How can a helical binder grip a surface of beta strands where nonpolar side chains lie among acids and amides? That is the problem posed by this site on a DUF4288 domain-containing protein from Nocardia.

The target sequence, possibly one domain of the protein: MRLAYIAVVVFESTSDSPDYTTMYQEDFVLLYADSKDAARESALAAAREQECTYQNEQGESITLSLKGVIDVSPSLTDDLSTGGDLYSRHFRDYEAYQRMEPLLGENPL

The starting minibinder, 74 residues long: SKMTVSEVVASSESVLRRFAAENPDATEAQLSLISKHLVHMYRIGELGTKLTEEEGAEVARQLKPVIKRILREQ

Predicted complex (target, then binder):
């Protein structure tokens, strides 16, 4: 029986260009699988298939590589048409979160 | 000198087509990741123009059929 899962996947982008700063991308991916283990294997395989090196508009060689599949969890809702929670994670150290989350600095509350 | 959504899509298509020409076994997965990275770089202004969130979402939406078309042409 195929169920919905959310996978949290992180990629790294690098370049040999001296003007390029290494960057990280966190994707929240909807998957359908028969089990959590199957969903994790699918997320990993899909992420490795995405890896590549390309040339951007400025002539820089950009390498996109997988850092990891951080988490895979069942989707919290089965009715996306009405909205609802997809993924939830708990943590205790808000100060650490503030240091890493640039959107908090851009839009402080 | 700010690029329009249409100009960003055209520039991004050129990058995607170059990748596909250089990689005959290019996949939809690879083209999709490249397109997401390009949109983000435009959103933060690292590619000569800075898109708003709404503009970035529209570029991403328009690049989906572009990717499909590139793959059909291989």
């Amino acid at each position: 029986m195929r169920l919905a899962y959310i996978a949290v996947v992180v990629f790294e982008s690098t370049s040999d260009s001296p003007d390029y700063t290494t960057m990280y991308q966190e994707d929240f991916v909807l998957l359908y699988a028969d089990s959590k283990d199957a969903a994790r294997e699918s997320a990993l395989a899909a992420a490795r298939e995405q890896e590549c090196t390309y040339q951007n508009e400025q002539g820089e060689s950009i390498t996109l590589s997988l850092k990891g599949v951080i988490d895979v969890s069942p989707s919290l809702t089965d009715d996306l048409s009405t909205g609802g929670d997809l993924y939830s994670r708990h943590f205790r150290d808000y100060e650490a979160y503030q240091r890493m989350e640039p959107l908090l600095g851009e839009n402080p509350l | 000198s700010k690029m329009t959504v249409s100009e960003v899509v055209a520039s991004s298509e050129s990058v995607l087509r170059r990748f596909a020409a250089e990689n005959p076994d290019a996949t939809e997965a690879q083209l999709s990741l490249i397109s997401k990275h390009l949109v983000h770089m435009y959103r933060i202004g690292e590619l000569g123009t800075k898109l708003t969130e709404e503009e970035g979402a529209e570029v991403a939406r328009q690049l989906k059929p572009v990717i499909k078309r590139i793959l059909r042409e291989q």

All structures and binding outcomes here are computed, and none has been measured. Each round mutates the incumbent, the best design so far. Mutations are always in the binder, and target residues are marked as such.

## Round 1: Positions 18 and 33

Q: Is Arg18Gln/Leu33Arg predicted to be affinity-enhancing, affinity-reducing or neutral?

A: Affinity-enhancing, and both mutations are kept. On helix 2, Arg33 preserves leucine's packing against target Phe11, Gln50 and Leu64, while adding a salt bridge to target Asp27 and a hydrogen bond to target Gln50. Its hydrocarbon stem and charged tip seem to suit this mixed patch. Position 18 on helix 1 only grazes target Gln55 either way, though neither mutation is tested alone.

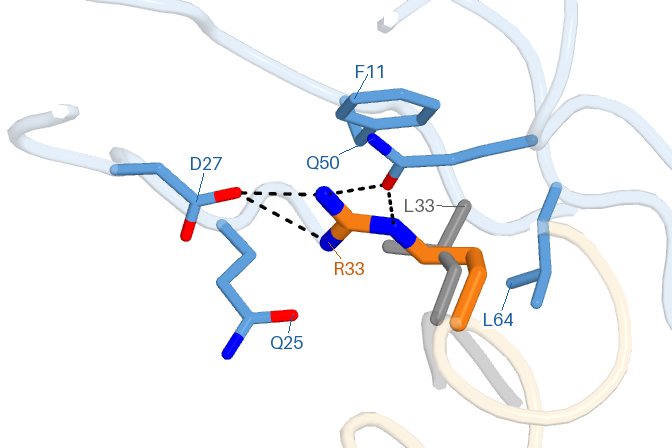
Leu33Arg with target Phe11, Gln25, Asp27, Gln50 and Leu64, showing the old side chain in gray, the new in orange and target residues in blue. These views use one predicted model apiece and draw its polar contacts as dashes; the description keeps to bonds found in a majority of the models.

## Round 2: Positions 29 and 47

Q: Does Ala29Glu/Leu47Phe improve predicted binding?

A: No, it makes it worse. Ala29 on helix 2 rests against target Glu49 and Gln50. Glutamate keeps only the latter contact and brings its negative charge near target Glu49, a plausible penalty. Loop residue 47 meets target Gln58 with either side chain.

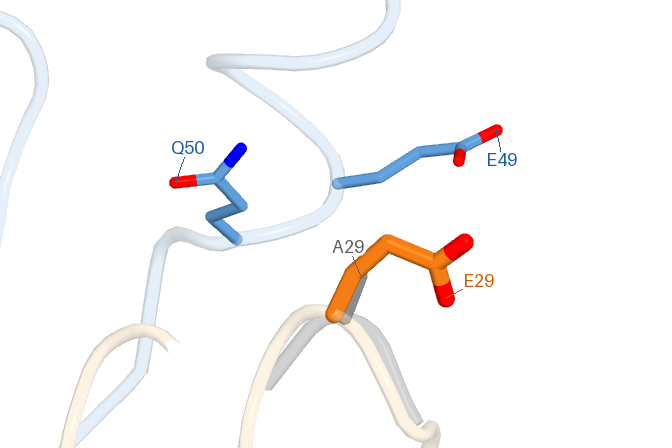
Ala29Glu beside target Glu49 and Gln50.

## Round 3: Positions 29, 33 and 47

Q: Does Ala29Gly/Arg33Lys/Leu47Phe leave modelled binding better or worse than the incumbent's?

A: Worse. Lys33 retains arginine's contacts, and Phe47 extends from target Gln58 to target Asn56 and Glu57. Gly29, however, gives up nearly all of alanine's packing. The missing methyl group may matter, but the three effects cannot be separated.

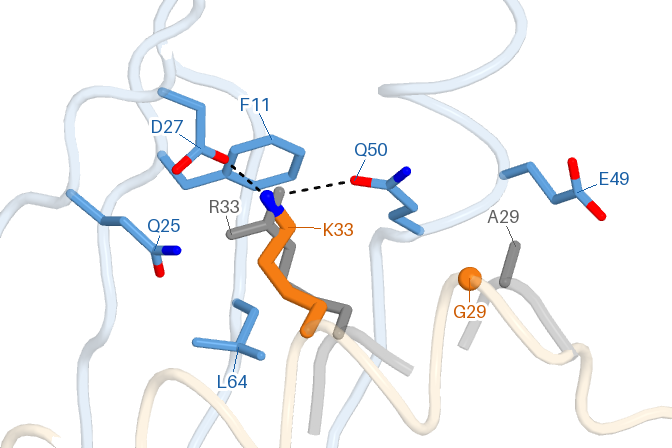
Arg33Lys and Ala29Gly with target Phe11, Asp27, Glu49, Gln50 and Leu64.

## Round 4: Positions 18 and 44

Q: Would you expect Gln18Arg/Ile44Lys to loosen the binder's hold?

A: No, the predicted hold is about unchanged, and the incumbent stays. Arg18 turns a glancing contact with target Gln55 into packing and a hydrogen bond, while Lys44 on helix 2 loses isoleucine's contact with target Met23. Gain and loss may cancel, or both may be small.

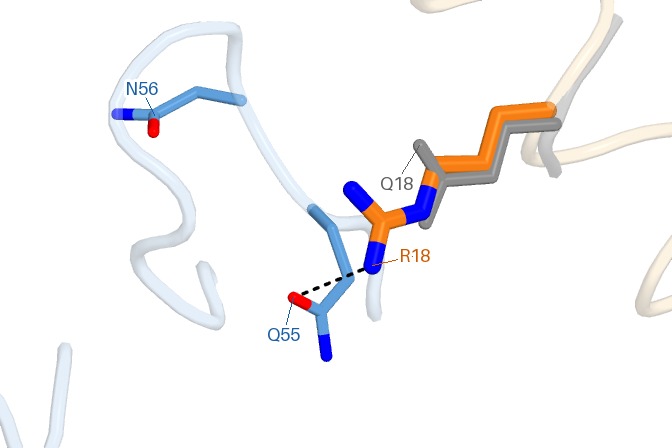
Gln18Arg near target Gln55 and Asn56.

## Round 5: Positions 15, 37 and 42

Q: How would you classify the predicted effect of Val15Ala/His37Glu/Tyr42Phe on affinity?

A: Strongly affinity-reducing. On helix 1, Ala15 loses valine's close fit against target Tyr54, Asn56 and Glu57. On helix 2, Phe42 lacks the hydroxyl that bonded to target Glu57. Glu37 still bonds to target Ser13 but trades a bond to target Tyr20 for one to target Tyr54, and sets a charge against nonpolar target Met23 and Leu64. Any of these could contribute.

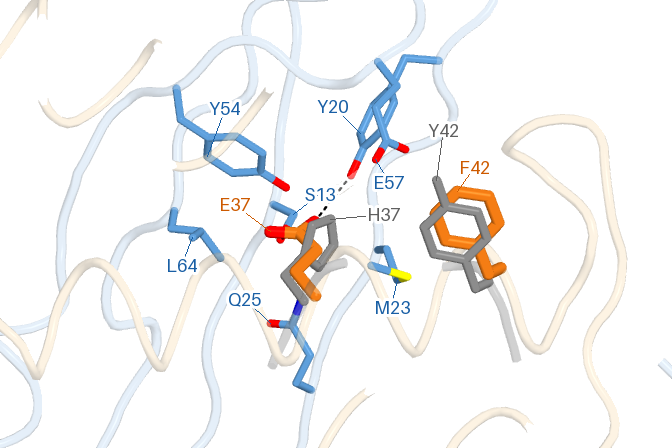
His37Glu and Tyr42Phe with target Ser13, Tyr20, Met23, Tyr54, Glu57 and Leu64.

## Round 6: Positions 33 and 37

Q: Does Arg33Glu/His37Asn improve binding in the model?

A: No, it makes it far worse. Glu33 replaces the salt bridge to target Asp27 with a likely repulsion and leaves target Phe11. Asn37 keeps the hydrogen bond to target Ser13 but loses histidine's contacts with target Tyr20, Tyr54 and Leu64.

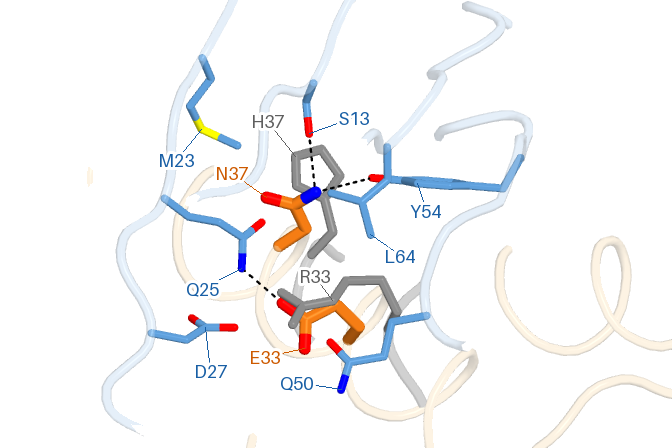
Arg33Glu and His37Asn with target Ser13, Gln25, Asp27, Tyr54 and Leu64.

## Round 7: Position 38

Q: With Leu38Gln, is computed binding better or worse than the incumbent's?

A: Better, and the mutation is carried forward. Leucine on helix 2 simply lies against target Tyr54. Glutamine preserves that contact and adds hydrogen bonds to target Tyr54 and Glu57, so its amide probably helps by satisfying polar groups that leucine cannot.

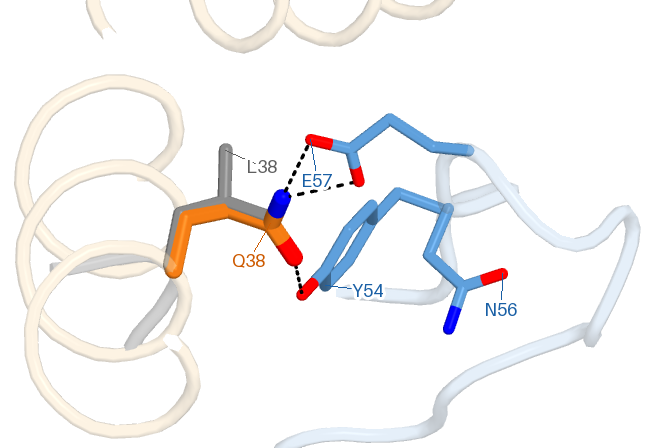
Leu38Gln with target Tyr54, Asn56 and Glu57.

## Round 8: Positions 15 and 29

Q: Should Val15His/Ala29Arg be expected to loosen the hold?

A: Yes, the predicted hold loosens greatly. His15 loses valine's contact with target Tyr54, and binder Gln38 loses both its hydrogen bonds. Arg29 adds a salt bridge to target Glu49 and reaches target Ala46, without rescuing the pair. The bulkier histidine may disturb the fit around binder Gln38.

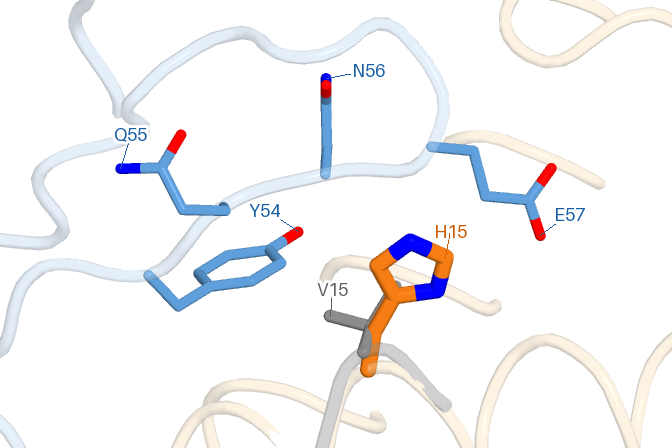
Val15His against target Tyr54, Gln55, Asn56 and Glu57.

## Round 9: Positions 33 and 43

Q: Does Arg33Gly/Arg43Lys enhance predicted affinity, reduce it or leave it alone?

A: It reduces it. Gly33 loses the contacts with target Phe11 and Asp27, along with the incumbent's hydrogen bonds to target Gln25 and Gln50. Position 43 on helix 2 has no lasting target contact in either form, making glycine the likelier cause.

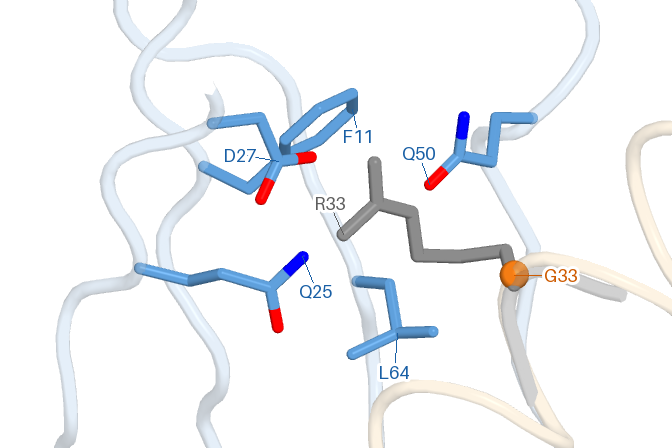
Arg33Gly with target Phe11, Gln25, Asp27, Gln50 and Leu64.

## Round 10: Position 29

Q: Does Ala29Asp improve modelled binding?

A: No, it worsens it. Aspartate still touches target Gln50 but loses target Glu49, and binder Ile44 slips off target Met23. Charge repulsion is possible, yet the glycine and arginine variants also fared worse, albeit with other mutations. Alanine's compact fit may be what counts.

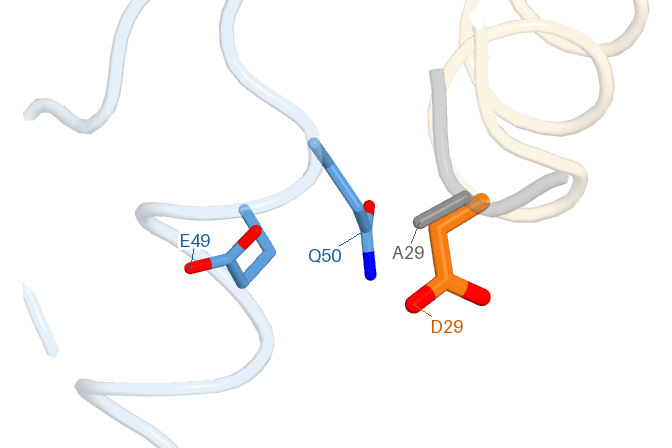
Ala29Asp beside target Glu49 and Gln50.

## Round 11: Positions 15, 42 and 43

Q: Is Val15Lys/Tyr42His/Arg43Tyr predicted to bind better or worse than the incumbent?

A: Far worse. Lys15 bonds to the backbone of target Asn56 but gives up packing against target Tyr54. His42 loses tyrosine's hydrogen bond to target Glu57, and binder Gln38 loses its bond to the same acid. Position 43 still has no stable partner, so the damage probably centres on target Tyr54 and Glu57.

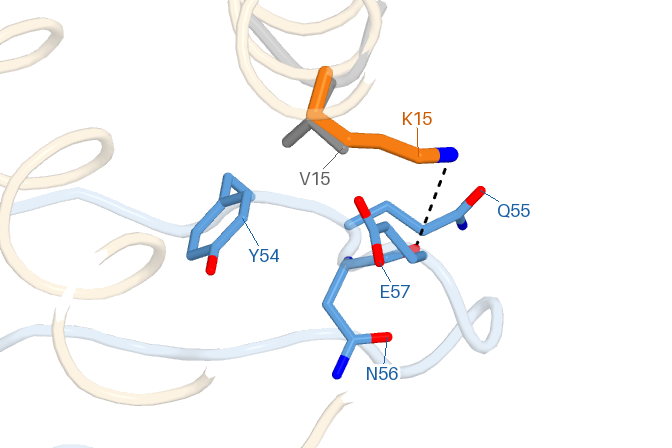
Val15Lys against target Tyr54, Gln55, Asn56 and Glu57.

## Round 12: Positions 19 and 33

Q: Would you expect a looser hold from Phe19Tyr/Arg33Asn?

A: Yes, the modelled hold loosens. Tyr19 on helix 1 covers target Cys52, Thr53 and Tyr54 as phenylalanine does. Asn33 still bonds to target Gln25 and Gln50 but loses target Phe11 and the salt bridge to target Asp27, suggesting that a short amide cannot replace length and charge.

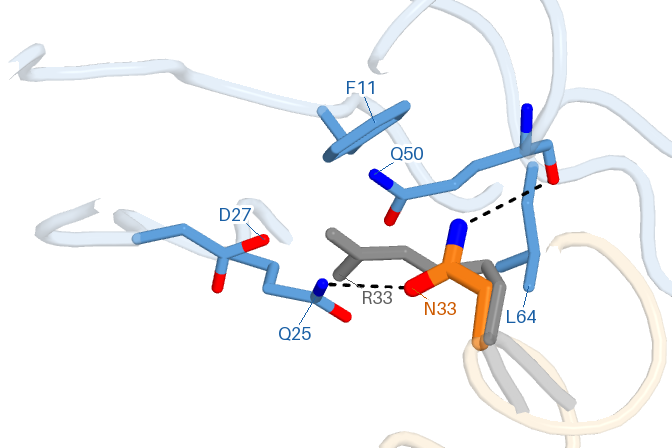
Arg33Asn with target Phe11, Gln25, Asp27, Gln50 and Leu64.

## Round 13: Positions 2, 46 and 69

Q: Is Lys2Arg/Glu46Arg/Arg69Lys computed to be affinity-enhancing, affinity-reducing or neutral?

A: Affinity-enhancing, and all three mutations join the incumbent. Loop residue Glu46 only brushes target Gln58, whereas arginine hydrogen-bonds to it and forms a salt bridge with target Glu60. Position 2 near the N terminus and position 69 on helix 3 make no persistent target contact, so the charge reversal is the likeliest explanation, though it is not isolated.

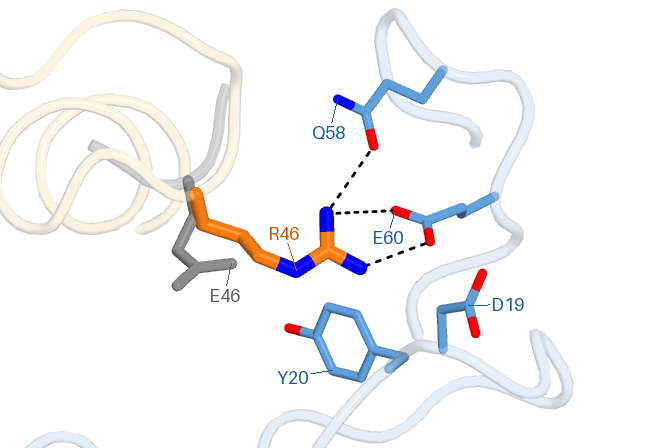
Glu46Arg with target Asp19, Tyr20, Gln58 and Glu60.

## Round 14: Positions 19 and 34

Q: Does Phe19Leu/Ile34Asp strengthen predicted binding?

A: No, it weakens it severely. In the incumbent, Phe19 and Ile34 converge from helices 1 and 2 on target Cys52 and Tyr54. The variant cannot be placed reliably on the target, so its contacts are unknown. Removing a ring and adding a charge plausibly disrupts this nonpolar cluster.

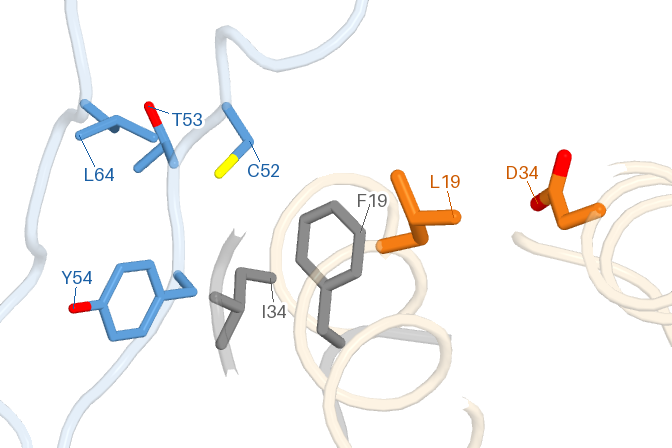
Phe19Leu/Ile34Asp with target Cys52, Thr53, Tyr54 and Leu64.

## Round 15: Position 37

Q: Does His37Val leave expected binding better or worse?

A: Worse. Valine still meets target Leu64 but cannot make histidine's hydrogen bonds to target Ser13 and Tyr20. Like glutamate and asparagine earlier, it misses target Tyr20, which suggests that histidine's shape and polarity both matter.

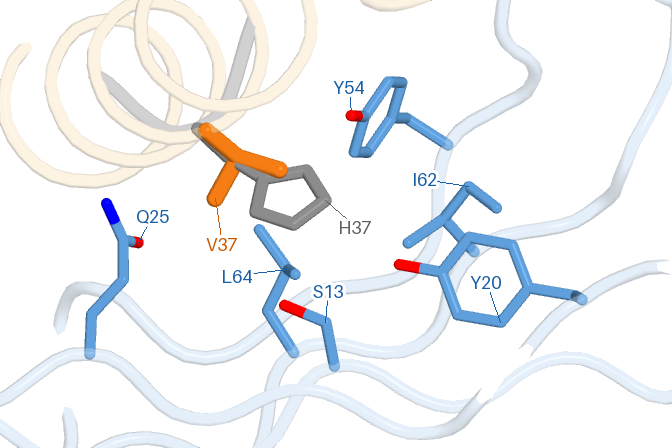
His37Val with target Ser13, Tyr20, Tyr54 and Leu64.

## Round 16: Position 12

Q: Is Ser12Lys likely to loosen the binder's grip?

A: Yes, the predicted grip loosens. Both side chains on helix 1 merely skim target Glu57, and lysine forms no salt bridge. Binder Gln38 loses its hydrogen bond to target Tyr54, but the contacts at position 12 itself do not explain the result.

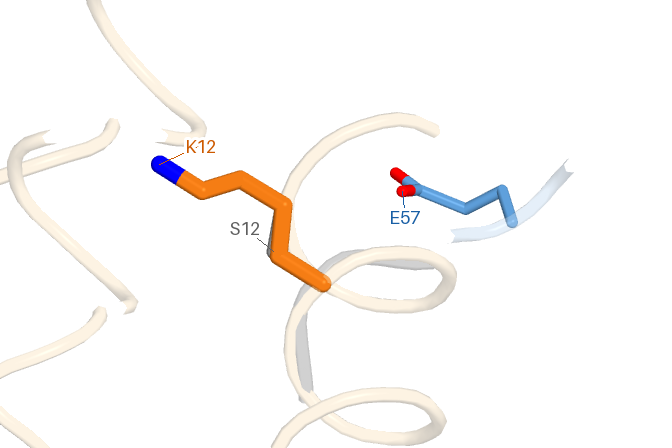
Ser12Lys near target Glu57.

## What the target wants

The best design is the one from round 13. It carries Lys2Arg/Arg18Gln/Leu33Arg/Leu38Gln/Glu46Arg/Arg69Lys and is predicted to bind far better than the start, with a confidently modelled interface.

Its sequence: SRMTVSEVVASSESVLRQFAAENPDATEAQLSRISKHQVHMYRIGRLGTKLTEEEGAEVARQLKPVIKKILREQ

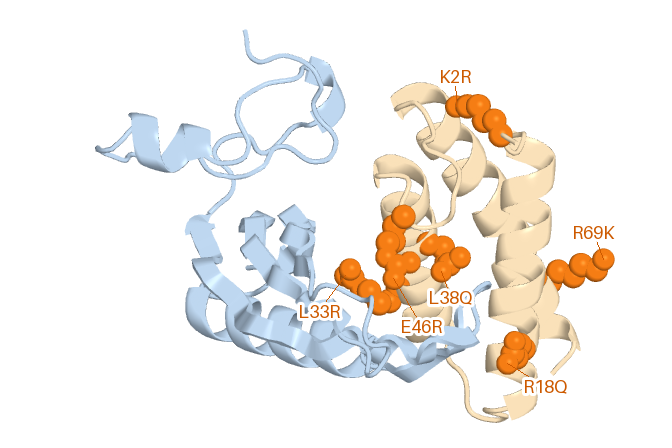
The final complex, with the target in pale blue, the binder in pale orange and side chains that differ from the start as orange spheres.

The predictions favor nonpolar binder residues Val15, Phe19 and Ile34 over the strand bearing target Cys52 and Tyr54, although these were only mutated in combination. Around them, they favor well-placed hydrogen bonds: His37 to target Ser13 and Tyr20, Gln38 to target Tyr54 and Glu57, and probably Tyr42 to target Glu57. Long, positive side chains appear to suit binder positions 33 and 46, where arginines reach target Asp27 and Glu60, respectively. Position 29 fares best as alanine.

The predictions argue against acids at binder positions 29, 33, 34 and 37, shortening Arg33, and sacrificing the packing of Val15. Positive charge is not enough on this acidic surface, as Ser12Lys shows. It is favored where it reaches a partner and leaves the neighbouring contacts intact.